# Side-chain requirements of a nanobody against clostridial bS6

A protein surface that mixes small hydrophobic side chains with many charges poses a particular problem: a binder must cover the nonpolar area without stranding charged groups away from water. The small ribosomal subunit protein bS6 from Clostridia presents such a site, where a helix bearing valines, alanines and several glutamates lies beside an acidic strand. The binder is a nanobody, numbered sequentially along its chain rather than by an antibody scheme. All structures and binding effects described here are computed, not measured.

Target sequence: MNKYELAMILSPVLDEEGRVEEVAKIQATLERFGAKIEKVDDWGKRKLAYEIKKVNEGFYSFTAFEAPADAPAEIESRMRIMENVLRYLIIRKEA

Starting nanobody: EVQLVESGGGVVQPGGSLRLSCVASRITVSTSSMAWYRQTPGNQRDWLATIYTGGATRYADSVKGRFTVSRDNAKNTVYLQMNSLRPEDTALYYCRDYFDDYWGQGTLVTVSS

Predicted starting complex, target first:
């Protein structure tokens, strides 16, 4: 089991319910691939350093989790097709 | 297939309290993201509360401080504790599983003097 952080930016068109829904679905995806979620940290709407998918702002969310070493690739393949996720990045943290 | 069965609805006076239950089958609530919604005739379902897989909770502003979502893993059940009920809380209440997008049949809550 390794420690990871998922950083993601959600579409600025989402209302509160929409953002909660995306986070809930992502957490279910993490659990399906063997992740144990430690913390979710929502930073709210932030201006982006550059335009992504024709928008210049988005909602930042950070999820700390532990998972098997092969889980990040599976999680990323699922997140790649989520239209309301503007950007995601999984970073391995030191044990 | 996943089944979600809501119960605990009924008639209650303003200011009263009620606890709704959502019993799940074929999913494990402790590793699921679950939510409560309500609906009045002619309107969309309104989101009320969510409990994430990790146990963190989120609430709509209209119910924050009055409603509490929780779960009992041993009974595979999600609860909605509703306090300080108002006539505008009268609705059909649903639970939802986010992963497969299942919904229950609903339980009716009537708040009337």
């Amino acid at each position: 089991m390794n420690k990871y952080e998922l950083a993601m930016i959600l579409s600025p068109v989402l209302d509160e319910e929409g953002r909660v829904e995306e986070v809930a679905k992502i957490q279910a995806t993490l659990e399906r691939f063997g992740a144990k979620i430690e913390k979710v940290d929502d930073w709210g709407k932030r201006k982006l350093a550059y335009e992504i998918k024709k928008v210049n702002e988005g909602f930042y969310s950070f999820t700390a989790f532990e998972a098997p070493a092969d889980a990040p690739a599976e999680i990323e393949s699922r997140m790649r097709i989520m239209e309301n996720v503007l950007r995601y990045l999984i970073i391995r943290k030191e044990a | 297939e996943v089944q979600l069965v809501e119960s605990g609805g009924g008639v209650v006076q303003p200011g009263g309290s009620l606890r709704l239950s959502c019993v799940a089958s074929r999913i494990t609530v402790s590793t699921s993201s679950m939510a409560w919604y309500r609906q009045t005739p002619g309107n969309q379902r309104d989101w009320l509360a969510t409990i994430y897989t990790g146990g963190a909770t989120r609430y709509a502003d209209s119910v924050k401080g009055r409603f509490t979502v929780s779960r009992d893993n041993a009974k595979n059940t999600v609860y909605l504790q509703m306090n300080s009920l108002r006539p505008e809380d009268t609705a059909l209440y649903y639970c939802r599983d986010y992963f497969d997008d299942y919904w229950g049949q609903g339980t009716l809550v009537t708040v009337s003097s």

In the starting model, the binder's framework meets target Glu16, Glu17 and Val20. CDR2 reaches from Val20 to Glu31 and across to Asp42 on the strand, while CDR1 and CDR3 approach the helix around Ala24. Every mutation is made in the binder, on the best design so far.

## p.Tyr98Ser

As long as p.Tyr98Ser is included, the binder is predicted to fall far short of the starting design. Tyr98 in CDR3 rests against target Glu21, Ala24 and Lys25, whereas the serine mutant has no reliable docked arrangement. Serine keeps a hydroxyl but lacks the ring, which suggests that broad coverage of the helix matters here.

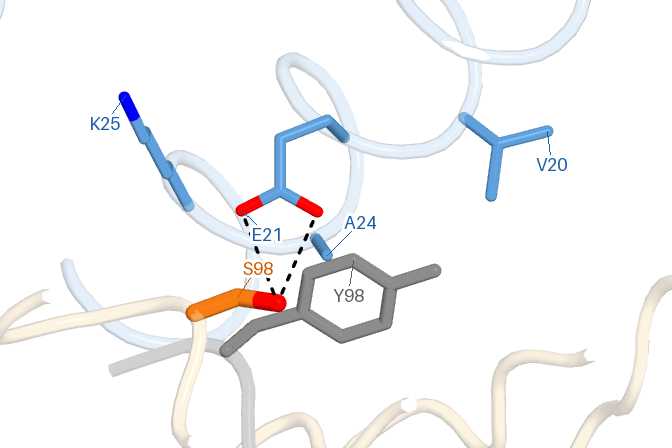
The p.Tyr98Ser mutation near target Val20, Glu21, Ala24 and Lys25, with the old side chain gray, the new one orange and target residues blue. In every panel, a dashed line is a polar contact in that particular model; a bond that most other predictions lack is treated as absent in the text.

## p.Ser33Met and p.Thr53Phe

The pairing of p.Ser33Met and p.Thr53Phe is a large predicted regression. Ser33 in CDR1 touches target Ala24 and hydrogen-bonds to its backbone, while Thr53 in CDR2 hydrogen-bonds to Gln27 and lies against Glu31. The mutant cannot be placed with confidence. Both replacements exchange a small hydroxyl-bearing side chain for hydrophobic bulk, and either could be responsible.

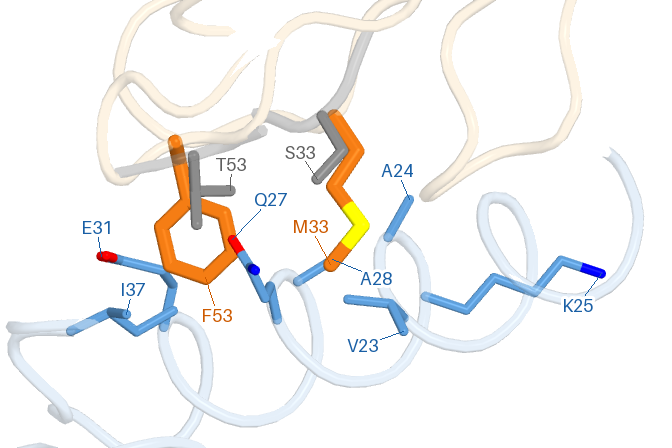
The p.Ser33Met and p.Thr53Phe mutant laid onto the earlier pose, near target Ala24, Gln27 and Glu31.

## p.Tyr59Pro and p.Arg96Thr

With p.Tyr59Pro and p.Arg96Thr, predicted affinity worsens greatly. Tyr59 in CDR2 only grazes target Glu16, but Arg96 in CDR3 forms a salt bridge with Glu21, despite the like charge of Lys25 nearby. No dependable complex emerges. Threonine removes the positive charge and proline constrains the backbone, and this mutant cannot separate the two effects.

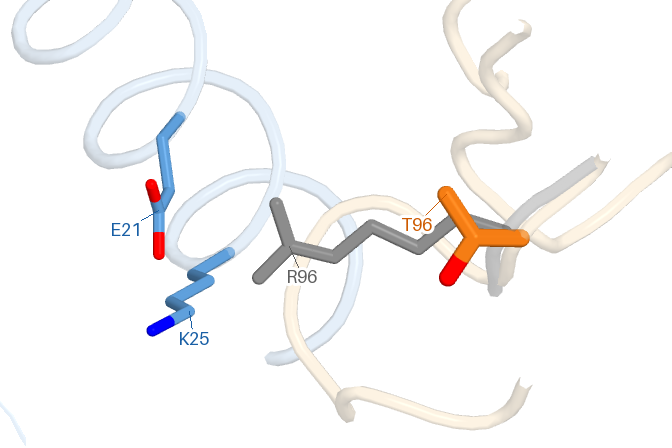
The p.Arg96Thr mutation laid onto the earlier pose, beside target Glu21 and Lys25.

## p.Thr53Ser and p.Arg58Asn

When p.Thr53Ser and p.Arg58Asn are tried, modelled binding drops. Ser53 still touches target Glu31 but loses threonine's hydrogen bond and packing with Gln27. Elsewhere in CDR2, Asn58 keeps arginine's contact with Val20 but not its salt bridge to Asp42. The nonpolar contact thus survives while polar links disappear, plausibly at a cost in both places.

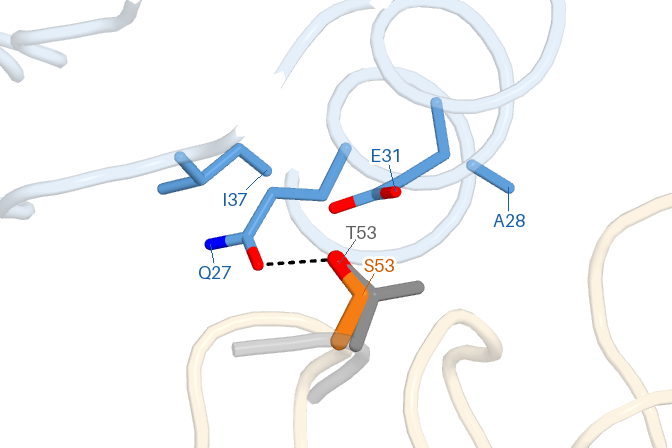
The p.Thr53Ser mutation near target Gln27, Ala28, Glu31 and Ile37.

## p.Arg58Gly

A binder carrying p.Arg58Gly is expected to perform far below the best design so far. Glycine can neither cover target Val20 nor pair with Asp42, and the docking becomes uncertain. This single mutation points to the importance of Arg58, whose aliphatic stem and charged tip serve helix and strand together, although added backbone flexibility may also contribute.

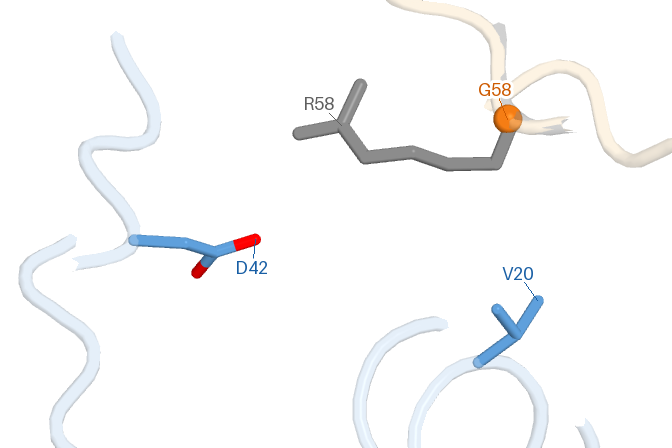
The p.Arg58Gly mutation with target Val20 and Asp42.

## p.Thr31Lys and p.Ser33Met

Together, p.Thr31Lys and p.Ser33Met represent a severe computed setback. Binder Thr31 in CDR1 has only marginal contact with target Glu31, whereas Ser33 sits against the backbone of Ala24. Any attraction between the new lysine and the glutamate is not enough to yield a credible complex. Methionine has now appeared in two unfavorable mutants, which hints at crowding without isolating it.

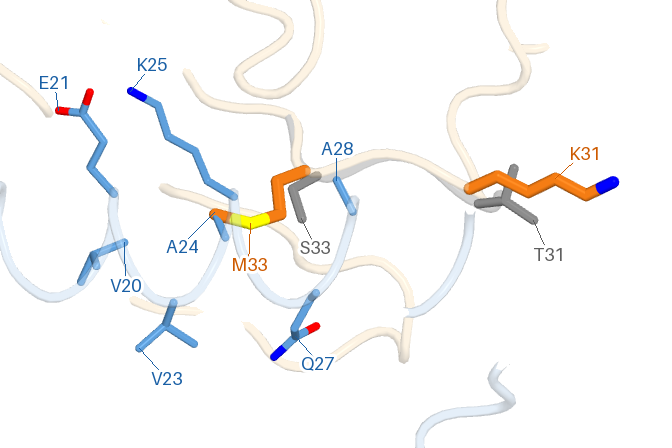
The p.Thr31Lys and p.Ser33Met mutant laid onto the earlier pose, near target Ala24, Gln27 and Ala28.

## p.Thr53Ser and p.Arg96Asn

After p.Thr53Ser and p.Arg96Asn, affinity is predicted to worsen sharply. The original residues hydrogen-bond to target Gln27 and pair with Glu21, respectively, and the mutant has no well-defined placement. Since Ser53 allowed docking in an earlier mutant, suspicion falls mainly on the short, neutral Asn96.

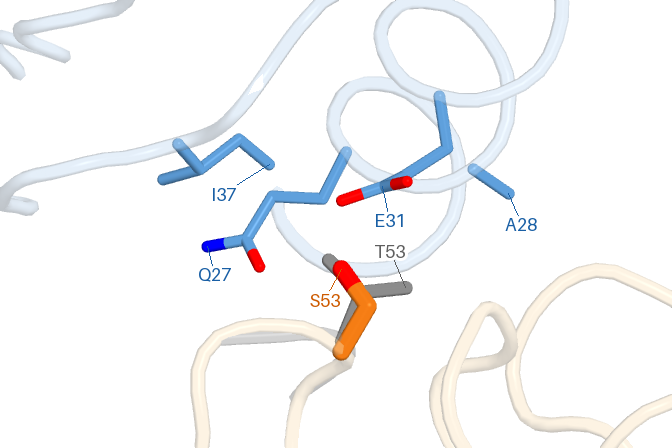
The p.Thr53Ser mutation laid onto the earlier pose, near target Gln27, Ala28, Glu31 and Ile37.

## p.Ser33His

On introducing p.Ser33His, binding falls steeply in the model. Serine fits close enough to target Ala24 to bond with its backbone, but with histidine the complex is no longer reliably placed. An imidazole can also form hydrogen bonds, so its size is a likelier obstacle than its polarity.

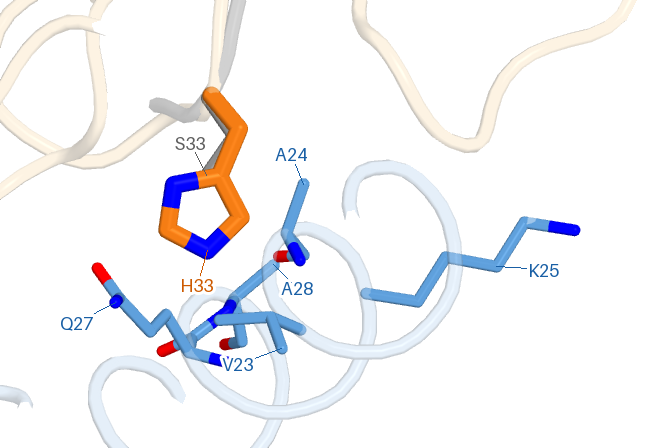
The p.Ser33His mutant laid onto the earlier pose, near target Val23, Ala24, Gln27 and Ala28.

## p.Phe99Leu

With p.Phe99Leu included, the binder is predicted to outbind the best design so far. Phe99 in CDR3 lies against target Ala28 and Arg32, while leucine touches only Ala28. Binder Ser33 also loses its hydrogen bond to Ala24, and Thr53 its packing on Gln27. These losses do not explain the gain, though a smaller hydrophobic side chain may settle more easily against the helix. Leu99 is carried forward into the following mutants.

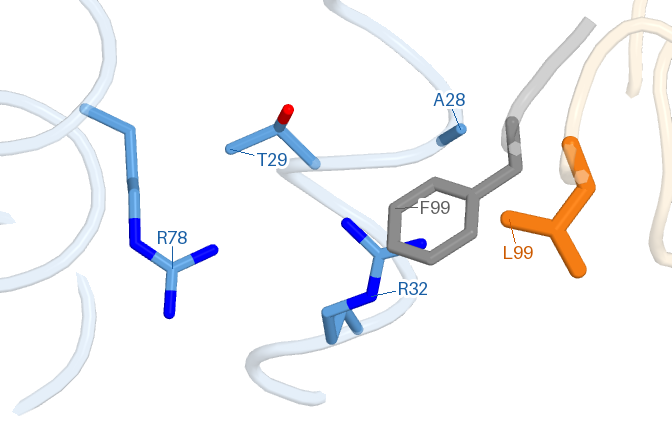
The p.Phe99Leu mutation near target Ala28, Thr29, Arg32 and Arg78.

## p.Thr31Ile and p.Thr50Glu

The combination of p.Thr31Ile and p.Thr50Glu marks a large predicted step down from the Leu99 design. Binder Thr31 is peripheral, but Thr50 in CDR2 rests on target Val20, and the mutant finds no convincing pose. A carboxylate pressed against valine, close to Glu21, is the more probable cause, although it is not tested alone.

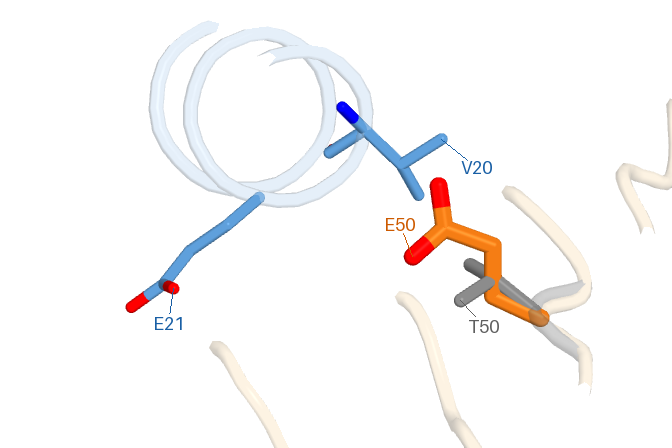
The p.Thr50Glu mutation laid onto the earlier pose, beside target Val20 and Glu21.

## p.Thr50Met and p.Arg58Lys

Under p.Thr50Met and p.Arg58Lys, computed affinity worsens markedly. Met50 extends threonine's contact with target Val20 to Ala24, and Lys58 preserves both the Val20 contact and the Asp42 salt bridge.

The surroundings shift, however. Binder Tyr37 switches its hydrogen bond from Glu17 to Glu21, Trp47 leaves Glu16, and the Thr53 backbone releases Gln27, while Tyr52 gains a bond to the Val20 backbone. The longer methionine may displace the binder, but lysine cannot be excluded as the cause.

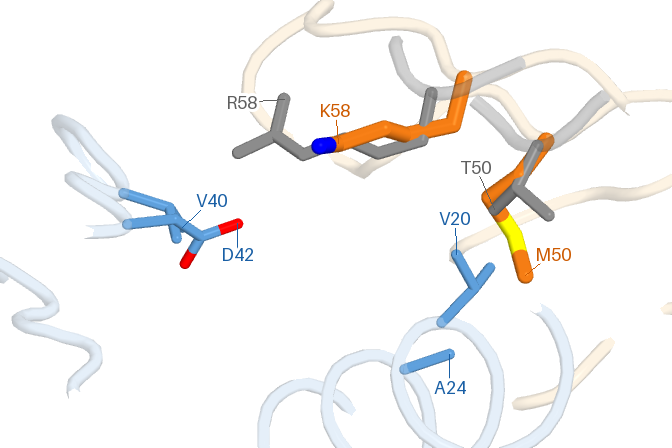
The p.Thr50Met and p.Arg58Lys mutations with target Val20, Ala24, Val40 and Asp42.

## p.Tyr59His

When p.Tyr59His is tried, modelled binding holds steady. Histidine, like tyrosine, scarcely reaches target Glu16, and a new hydrogen bond from the backbone of binder Asp61 to that glutamate brings no clear benefit. Position 59 appears to lie at the margin of the interface, and Tyr59 is retained.

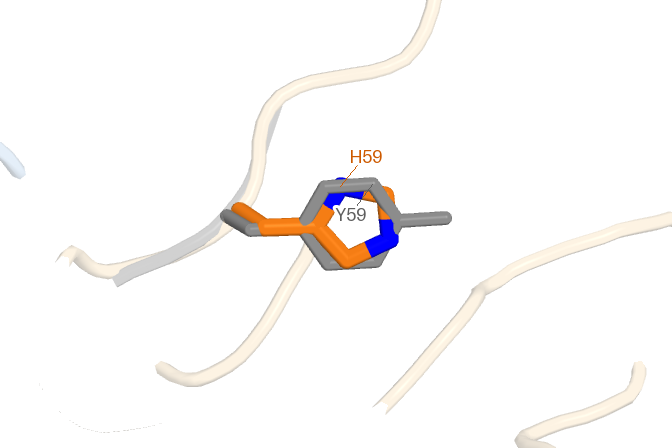
The p.Tyr59His mutation, with no target residue close enough to be drawn.

## p.Thr31Met and p.Tyr59Pro

As long as p.Thr31Met and p.Tyr59Pro are present, the binder is expected to underperform the best design so far. Both positions remain on the fringe, near target Glu31 and Glu16 respectively. Binder Arg58, however, abandons Asp42 to pack and pair with Glu16, which also gains a hydrogen bond to the Asp61 backbone. Proline may redirect its neighbor away from the strand, although methionine's share in the outcome is unknown.

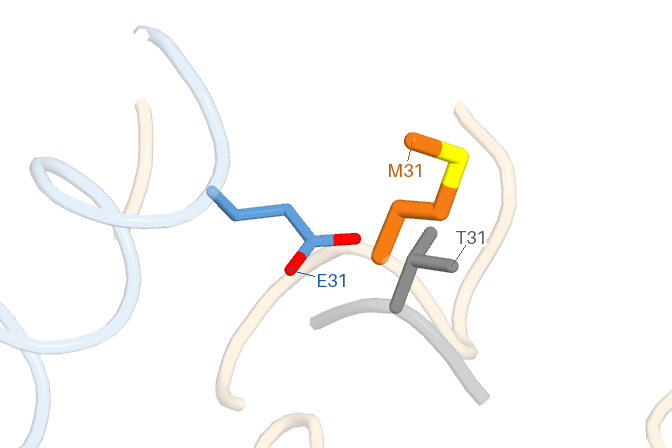
The p.Thr31Met mutation beside target Glu31.

## p.Thr31Asn

The p.Thr31Asn mutant shows essentially no predicted change from the best design so far. Asparagine skims target Glu31 just as threonine does. A small polar exchange at this edge seems to matter little, and Thr31 stays.

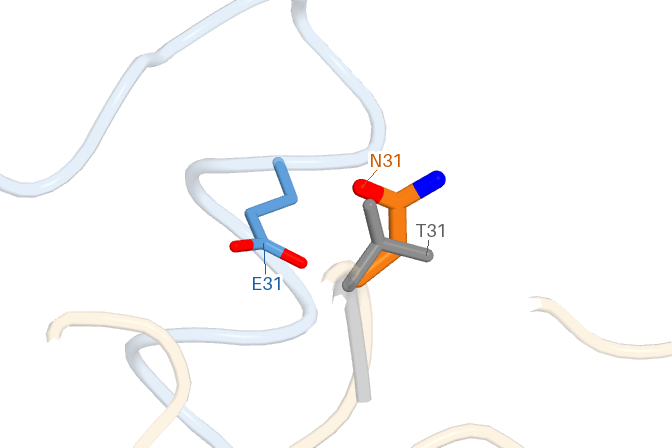
The p.Thr31Asn mutation beside target Glu31.

## p.Ser33Asn

With p.Ser33Asn, predicted affinity deteriorates greatly. Asparagine keeps serine's contact with target Ala24 and restores a hydrogen bond to its backbone, but binder Leu99 loses its packing on Ala28. Even modest extra bulk may therefore hold the binder off the helix, an interpretation that also fits the histidine and methionine mutants.

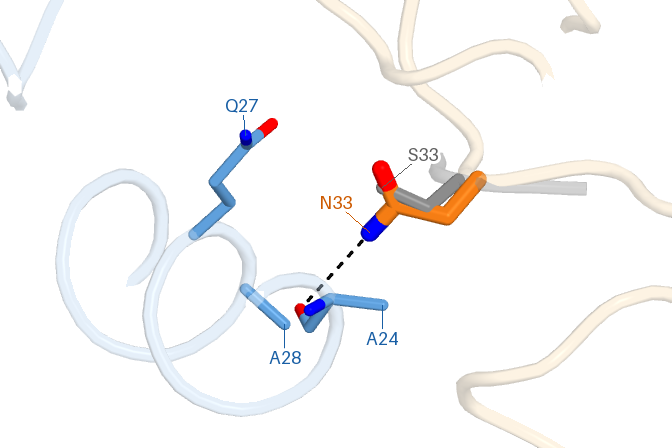
The p.Ser33Asn mutation near target Ala24, Gln27 and Ala28.

## p.Thr53Asn

On introducing p.Thr53Asn, binding stays about level in the model. The side chain trades contact with target Glu31 for contact with Ile37, while the backbone hydrogen bond to Gln27 persists. Because that bond does not require threonine, another compact polar residue can apparently serve. Thr53 is kept.

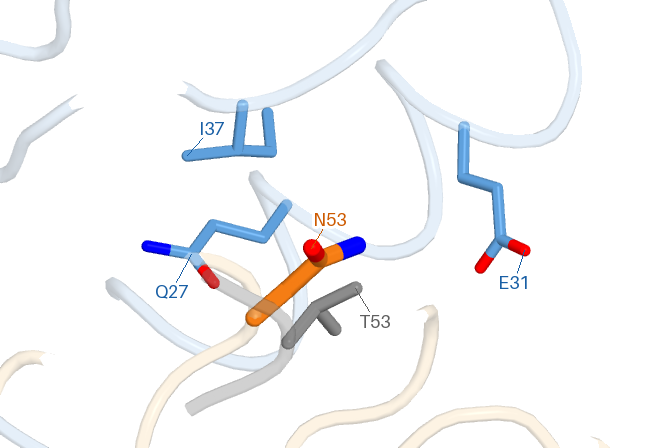
The p.Thr53Asn mutation near target Gln27, Glu31 and Ile37.

## p.Arg96Asn

A binder bearing p.Arg96Asn is predicted to lag far behind the best design so far. Asparagine cannot reproduce arginine's salt bridge to target Glu21, and no trustworthy docking results. The mutation is damaging on its own, consistent with both earlier mutants at this position. Arginine's charge, length or support of CDR3 could each be involved.

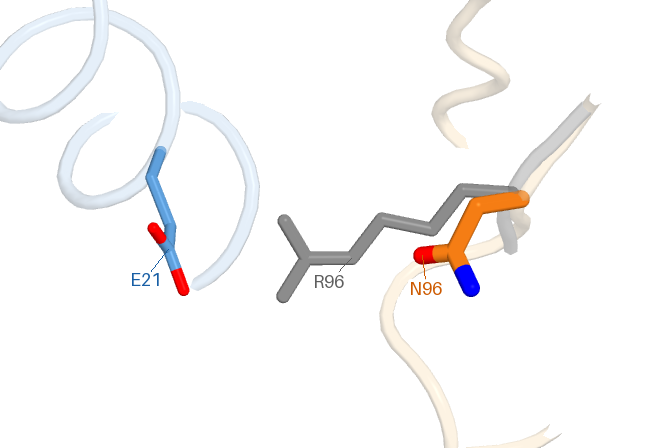
The p.Arg96Asn mutant laid onto the earlier pose, beside target Glu21.

## p.Thr53His and p.Arg58Ile

Combining p.Thr53His with p.Arg58Ile gives a large computed regression. Thr53 contacts target Gln27 and Glu31, and Arg58 spans Val20 and Asp42, but the mutant's placement is unresolved. Isoleucine might cover the valine yet offers nothing to the aspartate, while histidine adds bulk near Gln27. Their separate effects are unknown.

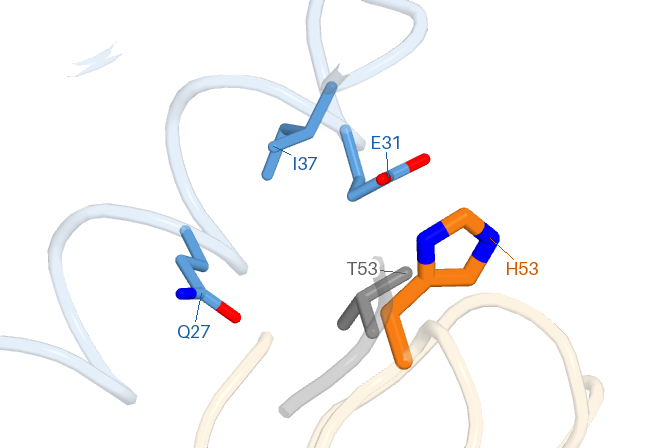
The p.Thr53His mutation near target Gln27, Glu31 and Ile37.

## p.Tyr98Phe and p.Asp100Asn

With p.Tyr98Phe and p.Asp100Asn, predicted affinity improves, and both mutations are carried forward. Tyr98 touches target Glu21 and Ala24, and phenylalanine extends this coverage to Glu17 and Val20. Position 100 in CDR3 makes no persistent contact before or after. Removing the hydroxyl may let the ring sit closer, and removing the aspartate's charge may ease repulsion from an acidic surface, but neither effect is isolated.

Binder Tyr52 and Arg58 gain hydrogen bonds to the backbones of Val20 and Val40, respectively, and the Asp61 backbone gains one to Glu16. Meanwhile, Ser33 leaves Ala24, Thr53 loses its backbone bond to Gln27, and Arg96 no longer pairs with Glu21. That salt bridge therefore seems dispensable in this arrangement.

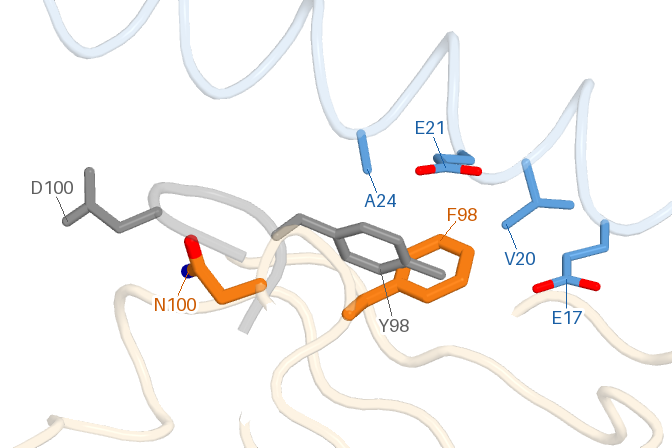
The p.Tyr98Phe and p.Asp100Asn mutations with target Glu17, Val20, Glu21 and Ala24.

## The resulting design and what the target asks of a binder

The best design overall carries p.Tyr98Phe, p.Phe99Leu and p.Asp100Asn. It is predicted to bind far better than the starting nanobody, with a confidently modelled interface.

Final nanobody: EVQLVESGGGVVQPGGSLRLSCVASRITVSTSSMAWYRQTPGNQRDWLATIYTGGATRYADSVKGRFTVSRDNAKNTVYLQMNSLRPEDTALYYCRDFLNDYWGQGTLVTVSS

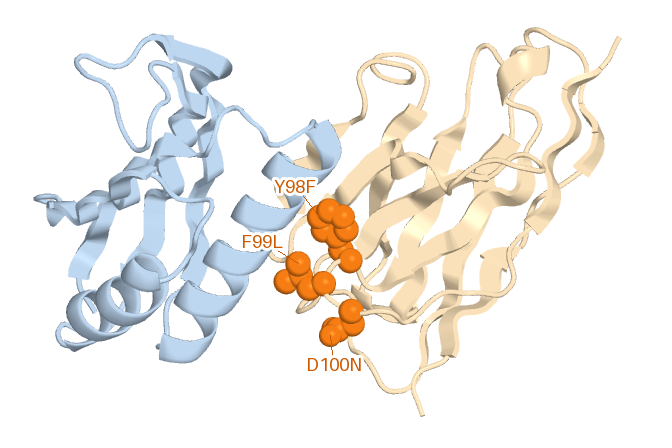
The whole final complex, with the target pale blue, the binder pale orange and side chains that differ from the start shown as orange spheres.

The predictions favor close, largely hydrophobic coverage of the helix around target Val20 and Ala24. Binder Trp47, Thr50, Tyr52 and Phe98 gather around Val20, and Leu99 finishes against Ala24 and Lys25. Position 98 appears to need an aromatic ring, while leucine is preferred to phenylalanine at 99. Polar contacts border this core: binder Arg58 reaches Asp42 and the Val40 backbone, Tyr37 bonds to Glu17, Thr53 to Glu31, and the Asp61 backbone to Glu16. Tyr37, Trp47, Tyr52 and Asp61 are never mutated, so their importance rests on contacts alone.

The models also favor keeping arginine at binder positions 58 and 96, even though the latter ends without its salt bridge, along with serine at 33 and threonine or asparagine at 53. Positions 31 and 59 accept conservative changes without gain, and neutral Asn100 is at least compatible with the best design. They disfavor enlarging Ser33 or shortening Tyr98 or either arginine. On the weaker evidence of paired mutations, acidic or long side chains at 50 and proline at 59 are also best avoided, and an added contact is no predicted advantage if it disturbs the fit of the surrounding residues.